Researcher: The starting design is a nanobody against the sulfurtransferase DsrE from Moorellales.

Target: MAQLCLVVQTGPYTYQNLDTAYGLARAALAKGHGVSLFLYIDGVVAANKNIDAPGERNIAAMLQELAAAGVRIASCGACSKFRGITDEMYIDGAEMGSLVDMADMIQEADVLINFGF

Starting binder: EVQLLESGGGLVQPGGSLRLSCAASGFTIDDPRVSWVRQAPGKGPEWVSGILVVFKETYYAASVKGRFTISRDNSKNTLYLQMNSLRAEDTAVYYCARLPPYPRRGREYPRGQGTLVTVSS

Modelled complex:
């Protein structure tokens, strides 16, 4: 049993990093590993419960599934506010946090995977 | 107060079967990370099987896949592990565990005393 920390810096739909992170998280959970996910920079957009994607995969709903499966999801609150995304706009199970939360997640992880630009 | 009580272990011959039970209290067995874990003497803990309720999926370590079946009975708040075609290498203390979303260094989550399974001729 290991702990993975996934950091995603890129936004949904333009980049496929959130799709890859979702697949890795599902696979790790299926093998009995723990997962944490930190949404950084543009990645914070994915936590917005108001995302509406008719006919397409809904990234916010996918993250909500991960939270319901026991994945800790936190975000850079400043990054979120810069993008006009407030705490009440977040999906259930995601928390508006800070880089302190990211540091804690990284320190507790056996593996860190960062999805940059 | 979260409590987990394992039962059903014993001495069995190779090729035999056992069914383990884990009675839960203080939470519902629908918890997303409740799993079976085993620890052989002198070895570290090994994850055996789990249920991911949100995805409606069951998962098994490669070493037990096809031989073990995890199940639950929500009316009894109980998790089960049916173990068939047992081998000597399955000898271990079996625990049910409520795994956290991330482990903290130096912190262990409560689990019961476990139930000993011995597979020997």
């Amino acid at each position: 049993m290991a702990q993975l920390c996934l950091v995603v810096q890129t936004g949904p739909y333009t980049y496929q990093n959130l799709d890859t992170a979702y697949g890795l998280a599902r696979a790790a959970l299926a093998k009995g590993h723990g997962v944490s996910l930190f949404l950084y920079i543009d990645g914070v957009v994915a936590a917005n419960k108001n995302i509406d994607a008719p006919g397409e995969r809904n990234i916010a709903a996918m993250l909500q599934e991960l939270a319901a499966a026991g994945v800790r999801i936190a975000s850079c609150g400043a990054c979120s506010k810069f993008r006009g995304i407030t705490d009440e706009m977040y999906i259930d199970g995601a928390e508006m946090g800070s880089l302190v939360d990211m540091a804690d997640m990284i320190q507790e992880a056996d593996v860190l995977i960062n999805f940059g630009f | 107060e979260v409590q987990l009580l394992e039962s059903g272990g014993g001495l069995v011959q190779p090729g035999g079967s056992l069914r383990l039970s884990c009675a839960a209290s203080g939470f519902t067995i629908d918890d997303p990370r409740v799993s079976w874990v085993r620890q052989a003497p002198g070895k570290g803990p090994e994850w055996v099987s789990g249920i991911l309720v949100v995805f409606k999926e069951t998962y098994y370590a490669a070493s037990v896949k096809g031989r073990f079946t995890i199940s639950r009975d929500n009316s009894k708040n109980t998790l089960y592990l049916q173990m068939n075609s047992l081998r000597a290498e399955d000898t271990a203390v079996y625990y049910c565990a409520r795994l956290p979303p991330y482990p903290r260094r130096g912190r262990e989550y409560p689990r019961g005393q476990g139930t000993l399974v011995t597979v020997s001729s």

How does it sit?

Modeller: All structures and outcomes here are computed predictions, so real binding may differ. Numbering is sequential along each chain, not an antibody scheme.

The binder's CDR2 lies against target helices, with its Glu57 forming a salt bridge to target Arg26. CDR1 reaches the adjoining loops, framework Trp47 meets target Met1, Lys31 and Gly32, and CDR3 spans the target's N-terminus, Arg72 and Glu108.

Researcher: In CDR3, Tyr102 hydrogen-bonds to target Arg72 and rests against it and Glu108. Weaker or stronger: the binder with Tyr102→His?

Modeller: Neither; predicted binding is about the same, so the starting design stays. Histidine only grazes target Glu108, suggesting that the bond to Arg72 is dispensable here.

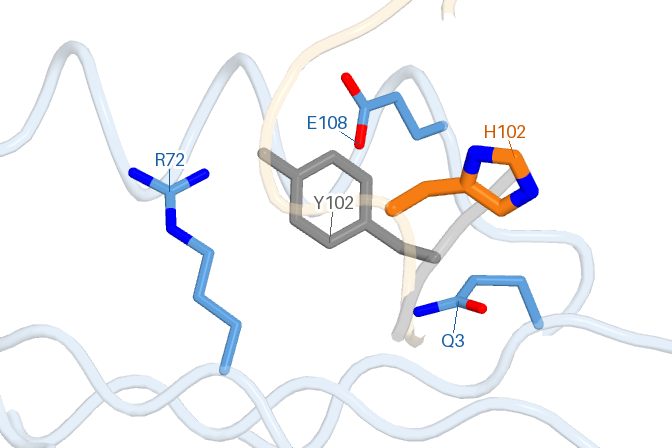
Tyr102→His, with the old side chain gray, the new one orange, and target Gln3, Arg72 and Glu108 blue. Throughout, dashed lines are the polar contacts of just the one model drawn; only those that persist from model to model count as bonds in the text.

Researcher: Arg33 in CDR1 hydrogen-bonds to the backbone of target His33. Does Arg33→Phe cost us anything in binding?

Modeller: Yes, a great deal of predicted binding is lost. No reliable pose emerges, but phenylalanine's side chain cannot donate that hydrogen bond, which may explain it.

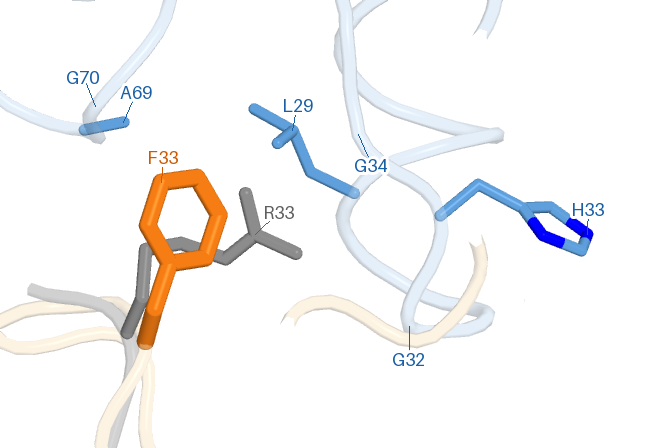
Arg33→Phe overlaid on the earlier pose, near target Leu29, Gly32 and His33.

Researcher: CDR2's Leu52 touches target Leu29, while in CDR3 Tyr102 meets target Arg72 and Glu108, and Pro103 meets target Gln3. Could you check whether Leu52→Asp/Tyr102→Thr/Pro103→Ser gives the target a stronger partner?

Modeller: No, a far weaker one is predicted, with no dependable placement. A charge beside the hydrophobic target Leu29 is a plausible cause, though the three swaps cannot be separated.

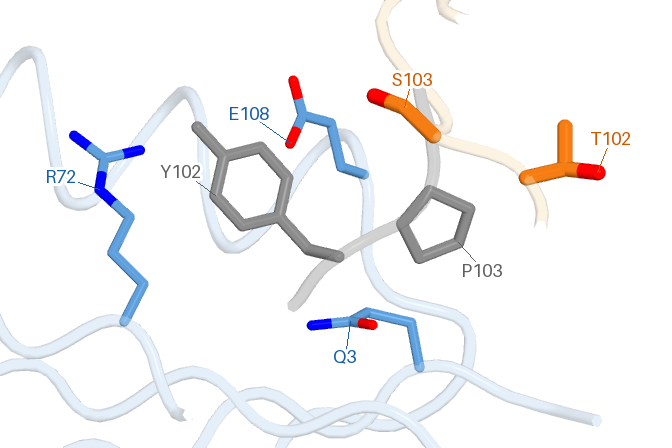
Tyr102→Thr/Pro103→Ser overlaid on the earlier pose, near target Gln3, Arg72 and Glu108.

Researcher: Tyr59 in CDR2 lies against target Ala30. Does Tyr59→Asp bring about stronger binding than the best design so far?

Modeller: No, modelled binding weakens sharply, and the pose is uncertain. Aspartate is short and charged, probably a poor cover for alanine's methyl group.

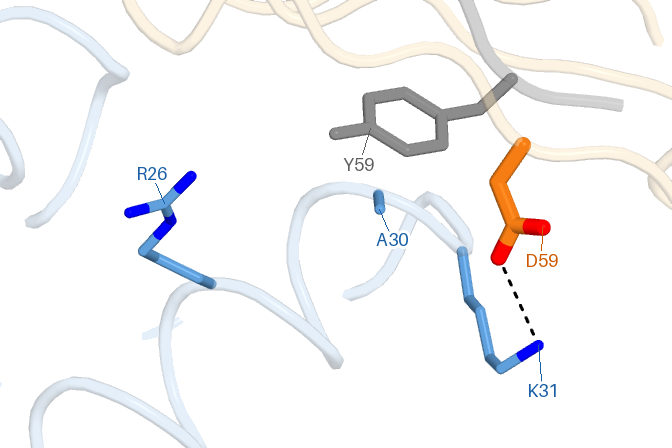
Tyr59→Asp beside target Arg26, Ala30 and Lys31.

Researcher: CDR2's Phe55 contacts target Arg26, Glu65 and Ala69. In CDR3, Pro103 touches target Gln3 and Arg104 brushes target Glu108. Describe how Phe55→Asp/Pro103→Tyr/Arg104→Asn binds by comparison.

Modeller: It is expected to bind far more weakly, and its contacts are unresolved. Trading an aromatic ring for a negative charge near target Glu65 could be costly, but this round isolates no swap.

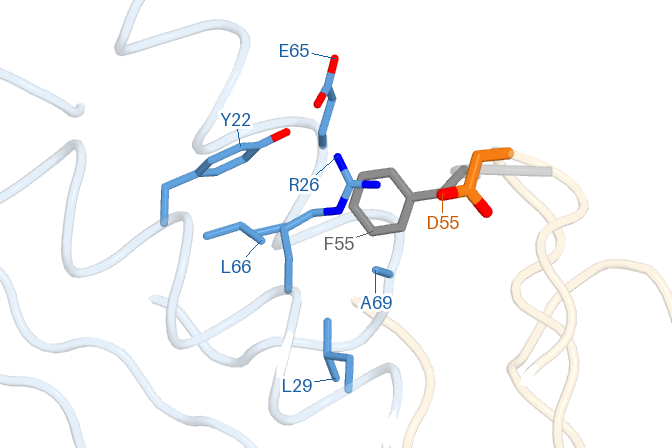
Phe55→Asp overlaid on the earlier pose, near target Arg26, Glu65 and Ala69.

Researcher: Pro32 in CDR1 nestles against target Ala69 and Gly70. Weaker or stronger with Pro32→Phe?

Modeller: Much weaker in the prediction, without a settled pose. The end of this target helix may lack room for phenylalanine, or CDR1 may need proline's rigidity.

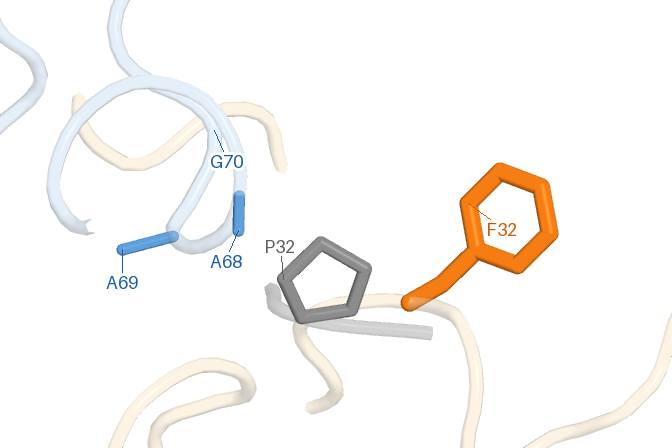
Pro32→Phe overlaid on the earlier pose, near target Ala68, Ala69 and Gly70.

Researcher: Back to binder Arg33 and its bond to the backbone of target His33. Does Arg33→Tyr cost us binding?

Modeller: Yes, the computed loss is large, and the binder cannot be placed reliably. Tyrosine can donate a hydrogen bond, but its stiff ring probably cannot reproduce arginine's geometry.

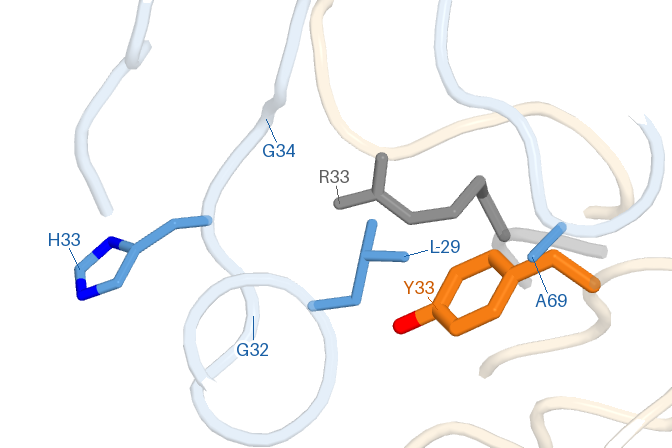
Arg33→Tyr beside target Leu29, Gly32 and His33.

Researcher: Besides Arg33's bond, CDR3's Pro101 touches target Gly70 and bonds through its backbone to target Gln3, while CDR3's Arg105 has no lasting contact. Does Arg33→Tyr/Pro101→Ala/Arg105→Lys give the target a stronger partner?

Modeller: No, a much weaker one is predicted, with no trustworthy pose. Arg33→Tyr does that alone, so we learn little about the other swaps.

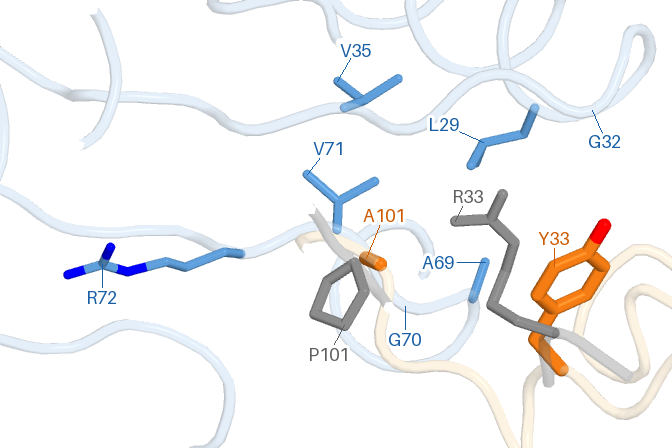
Arg33→Tyr/Pro101→Ala beside target Leu29, Val35 and Gly70.

Researcher: Binder Leu52 leans on target Leu29. Does Leu52→Ala bring about stronger binding?

Modeller: No, predicted binding falls steeply, leaving the pose undefined. Alanine is still nonpolar but probably too short to reach that leucine.

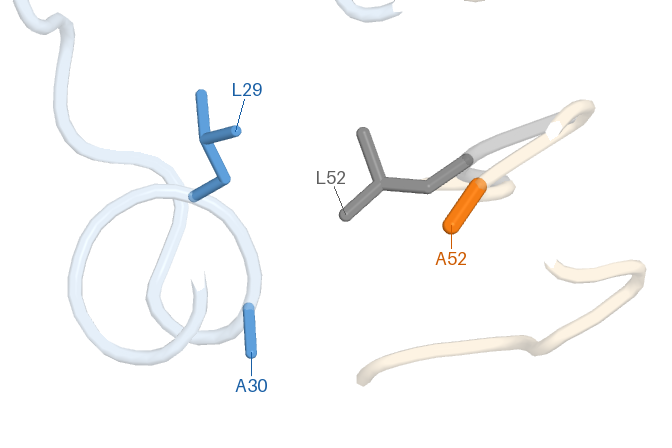
Leu52→Ala overlaid on the earlier pose, near target Leu29 and Ala30.

Researcher: Take binder Arg33, Leu52 and Pro101 together, with their contacts to target His33, Leu29, Gln3 and Gly70. Describe how Arg33→Tyr/Leu52→Ile/Pro101→Ala compares with the best design so far.

Modeller: It is modelled to bind far more weakly, with no clear placement. Arg33→Tyr could again account for the loss, masking whatever the others do.

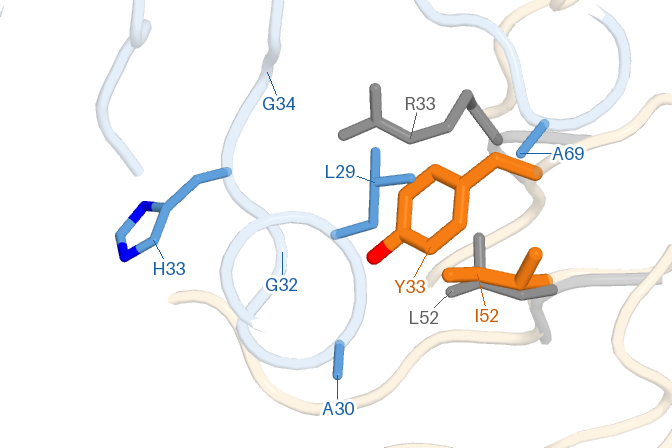
Arg33→Tyr/Leu52→Ile overlaid on the earlier pose, near target Leu29, Ala30 and His33.

Researcher: Now binder Pro101 alone, which meets target Gln3 and Gly70. Weaker or stronger with Pro101→Trp?

Modeller: Neither, by prediction, so the swap is not kept. Tryptophan lies against target Met1 and binder Pro32 gains target Ala68, but binder Leu99 loses Met1 and Tyr102 stops packing against target Arg72. The gains and losses seem to cancel.

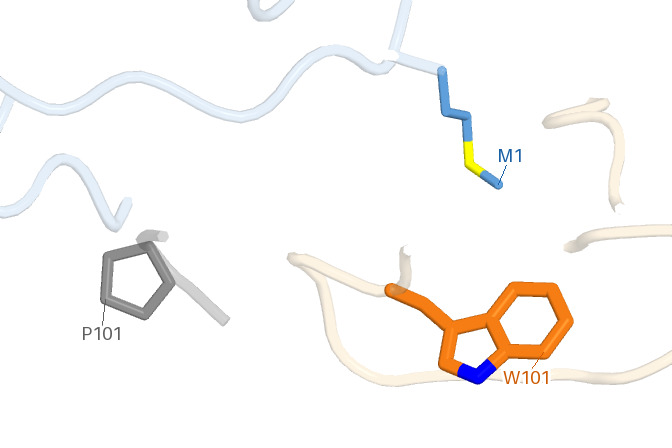
Pro101→Trp beside target Met1, with the old binder overlaid on the new pose.

Researcher: Binder Tyr59 covers target Ala30. Does Tyr59→Arg cost us anything?

Modeller: Yes, much of the expected binding goes, along with any reliable pose. Both charges fare badly here, suggesting that this patch prefers an uncharged surface.

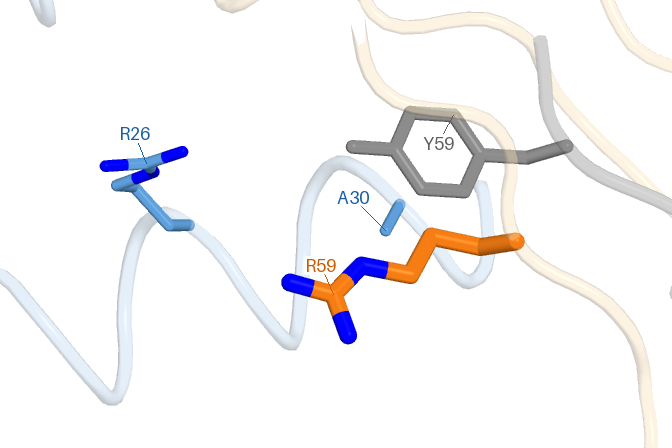
Tyr59→Arg beside target Arg26 and Ala30.

Researcher: Binder Pro32 meets target Ala69 and Gly70, Tyr59 meets target Ala30, and Arg104 skims target Glu108. Could you check whether Pro32→Arg/Tyr59→Phe/Arg104→Pro makes a stronger partner?

Modeller: It makes a far weaker one in the prediction, with uncertain contacts. Losing Pro32 may matter, as in its single swap, but the missing tyrosine hydroxyl or a stiffened CDR3 could contribute.

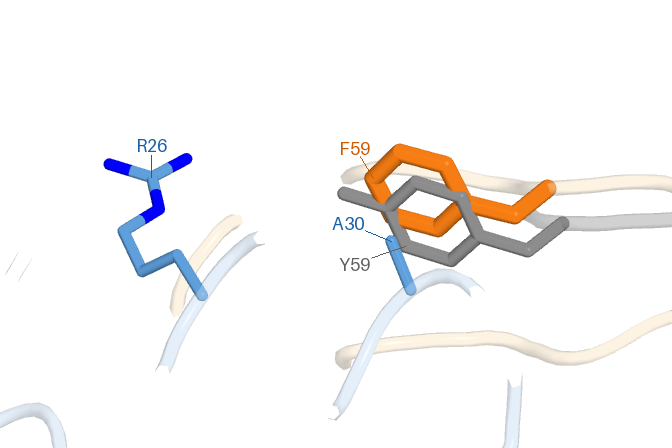
Tyr59→Phe beside target Arg26 and Ala30.

Researcher: Binder Phe55 spans target Arg26, Glu65 and Ala69. Does Phe55→Ile bring about stronger binding?

Modeller: No, computed binding weakens greatly, and no convincing pose remains. Hydrophobicity alone seems insufficient; a broad, flat ring may be needed to bridge these helices.

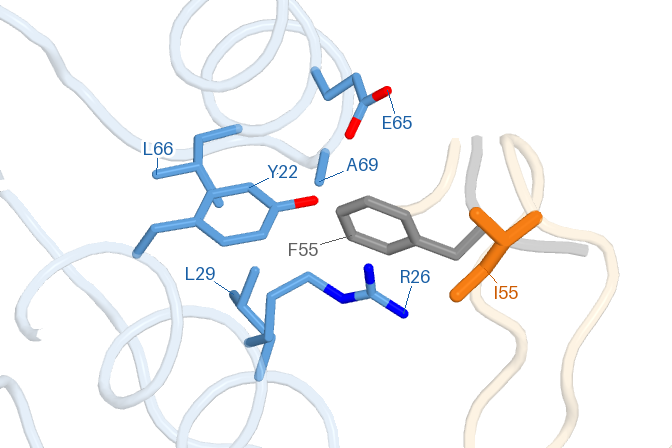
Phe55→Ile overlaid on the earlier pose, near target Arg26, Glu65 and Ala69.

Researcher: Pro103 in CDR3 rests on target Gln3. Describe how the Pro103→Phe variant binds by comparison.

Modeller: It is predicted to bind more tightly and becomes the best design so far. Phenylalanine contacts target Met1, Ala2, His33 and Gly34, and its backbone hydrogen-bonds to target Gln3. Binder Pro32 also gains target Ala68, and binder Tyr109 gains target Met1. The ring probably fills space between two target loops that proline leaves open.

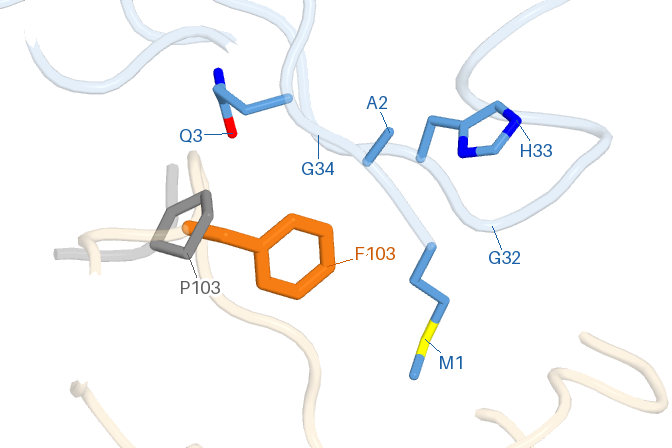
Pro103→Phe among target Met1, Ala2, Gln3, His33 and Gly34.

Researcher: With Phe103 carried forward, binder Pro101 only grazes target Gly34, Val35, Gly70, Val71 and Arg72. Weaker or stronger with Pro101→Gly?

Modeller: Much stronger in the prediction, so it is kept too. Glycine makes a backbone-to-backbone hydrogen bond with target Val35, in a strand. Unlike proline, it has an amide hydrogen and great flexibility, which probably let it pair there.

Binder Arg33 adds a bond to target Leu29's backbone and contact with target Gly32, and Leu52 gains target Ala30. Binder Phe55 and Arg104 lose their packing against target Ala69 and Glu108, respectively.

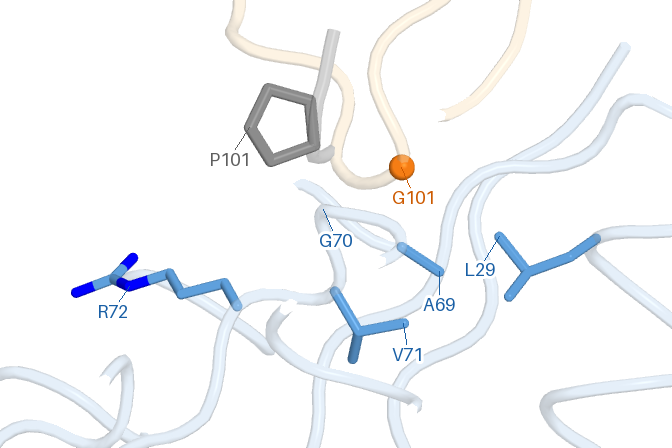
Pro101→Gly near target Gly70, Val71 and Arg72.

Researcher: In that design, CDR2's Val54 sits against target Glu65, Ala68 and Ala69. Does Val54→Asn cost us binding?

Modeller: Yes, predicted binding drops, so valine stays. Asparagine still touches both alanines and hydrogen-bonds to the backbone of target Glu65. That bond probably does not repay stripping water from a polar amide on this largely nonpolar patch.

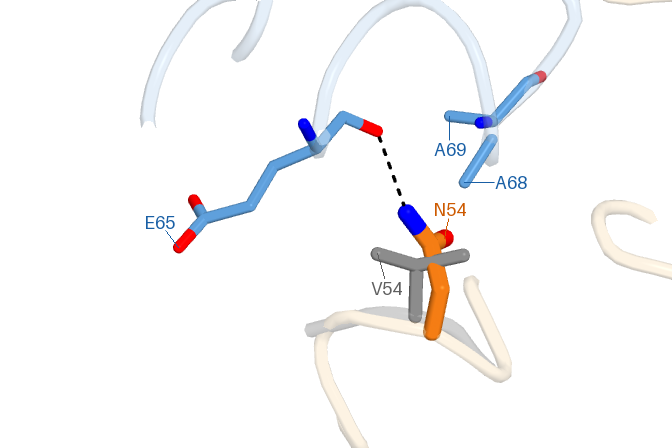
Val54→Asn beside target Glu65, Ala68 and Ala69.

Researcher: Binder Leu52 now touches target Leu29 and Ala30, while CDR2's Val53 and CDR3's Arg107 make no consistent contact. Does Leu52→Ile/Val53→Thr/Arg107→Glu give the target a stronger partner?

Modeller: Yes, a stronger one is predicted, and all three swaps carry forward. Ile52 keeps only target Leu29, and Thr53 and Glu107 still have no steady partner. Binder Phe55 regains target Ala69, and contact with target Gly32 passes from binder Arg33 to Leu99. These small shifts do not clearly explain the gain, and no single swap can take the credit.

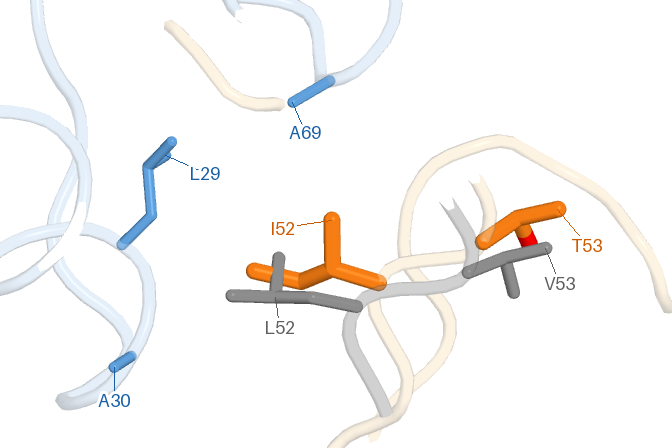
Leu52→Ile/Val53→Thr near target Leu29, Ala30 and Ala69.

Researcher: Binder Arg33 now bonds to the backbones of target Leu29 and His33. Does Arg33→Lys bring about stronger binding than the best design so far?

Modeller: No, modelled binding weakens, so arginine stays. Lysine loses those bonds and merely brushes target Leu29 and Ala69. Binder Tyr102 trades packing for a hydrogen bond at target Glu108, and Phe103 gains packing against target Gln3. Binder Leu99 loses target Gly32, and Arg104 loses a salt bridge to target Asp104. Charge alone seems inadequate; arginine's branched guanidinium can likely engage backbone carbonyls that lysine misses.

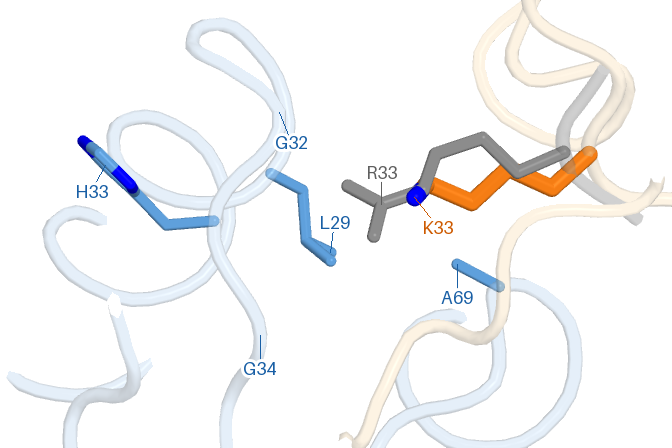
Arg33→Lys beside target Leu29, His33 and Ala69.

Researcher: Which design is best overall?

Modeller: The one carrying Leu52→Ile/Val53→Thr/Pro101→Gly/Pro103→Phe/Arg107→Glu. It is predicted to bind far better than the start, with a confidently modelled interface.

Final binder: EVQLLESGGGLVQPGGSLRLSCAASGFTIDDPRVSWVRQAPGKGPEWVSGIITVFKETYYAASVKGRFTISRDNSKNTLYLQMNSLRAEDTAVYYCARLPGYFRRGEEYPRGQGTLVTVSS

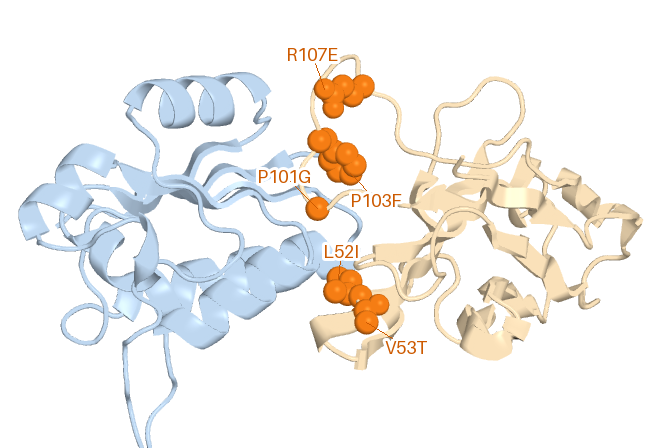
The final complex, with the target pale blue, the binder pale orange, and side chains that differ from the start as orange spheres.

Researcher: What does this target want from a binder?

Modeller: The predictions favor hydrogen bonds to its exposed backbone, surrounded by well-fitted nonpolar contacts. The clearest gains are in CDR3: glycine at 101 to pair with target Val35, and phenylalanine at 103 to cover target Met1, His33 and Gly34. Position 102 looks more forgiving, at least toward histidine in the starting design.

In CDR1, they favor arginine at 33 for the backbones of target Leu29 and His33, and compact proline at 32. In CDR2, they favor leucine or isoleucine at 52, nonpolar valine at 54, an aromatic ring at 55 and tyrosine at 59. Binder Trp47 and Glu57 keep their contacts in the final design, but their importance is untested.

They argue against rings or lysine at binder position 33, a bulky replacement at 32, shrinking 52, a polar amide at 54, losing the ring at 55, and either charge at 59.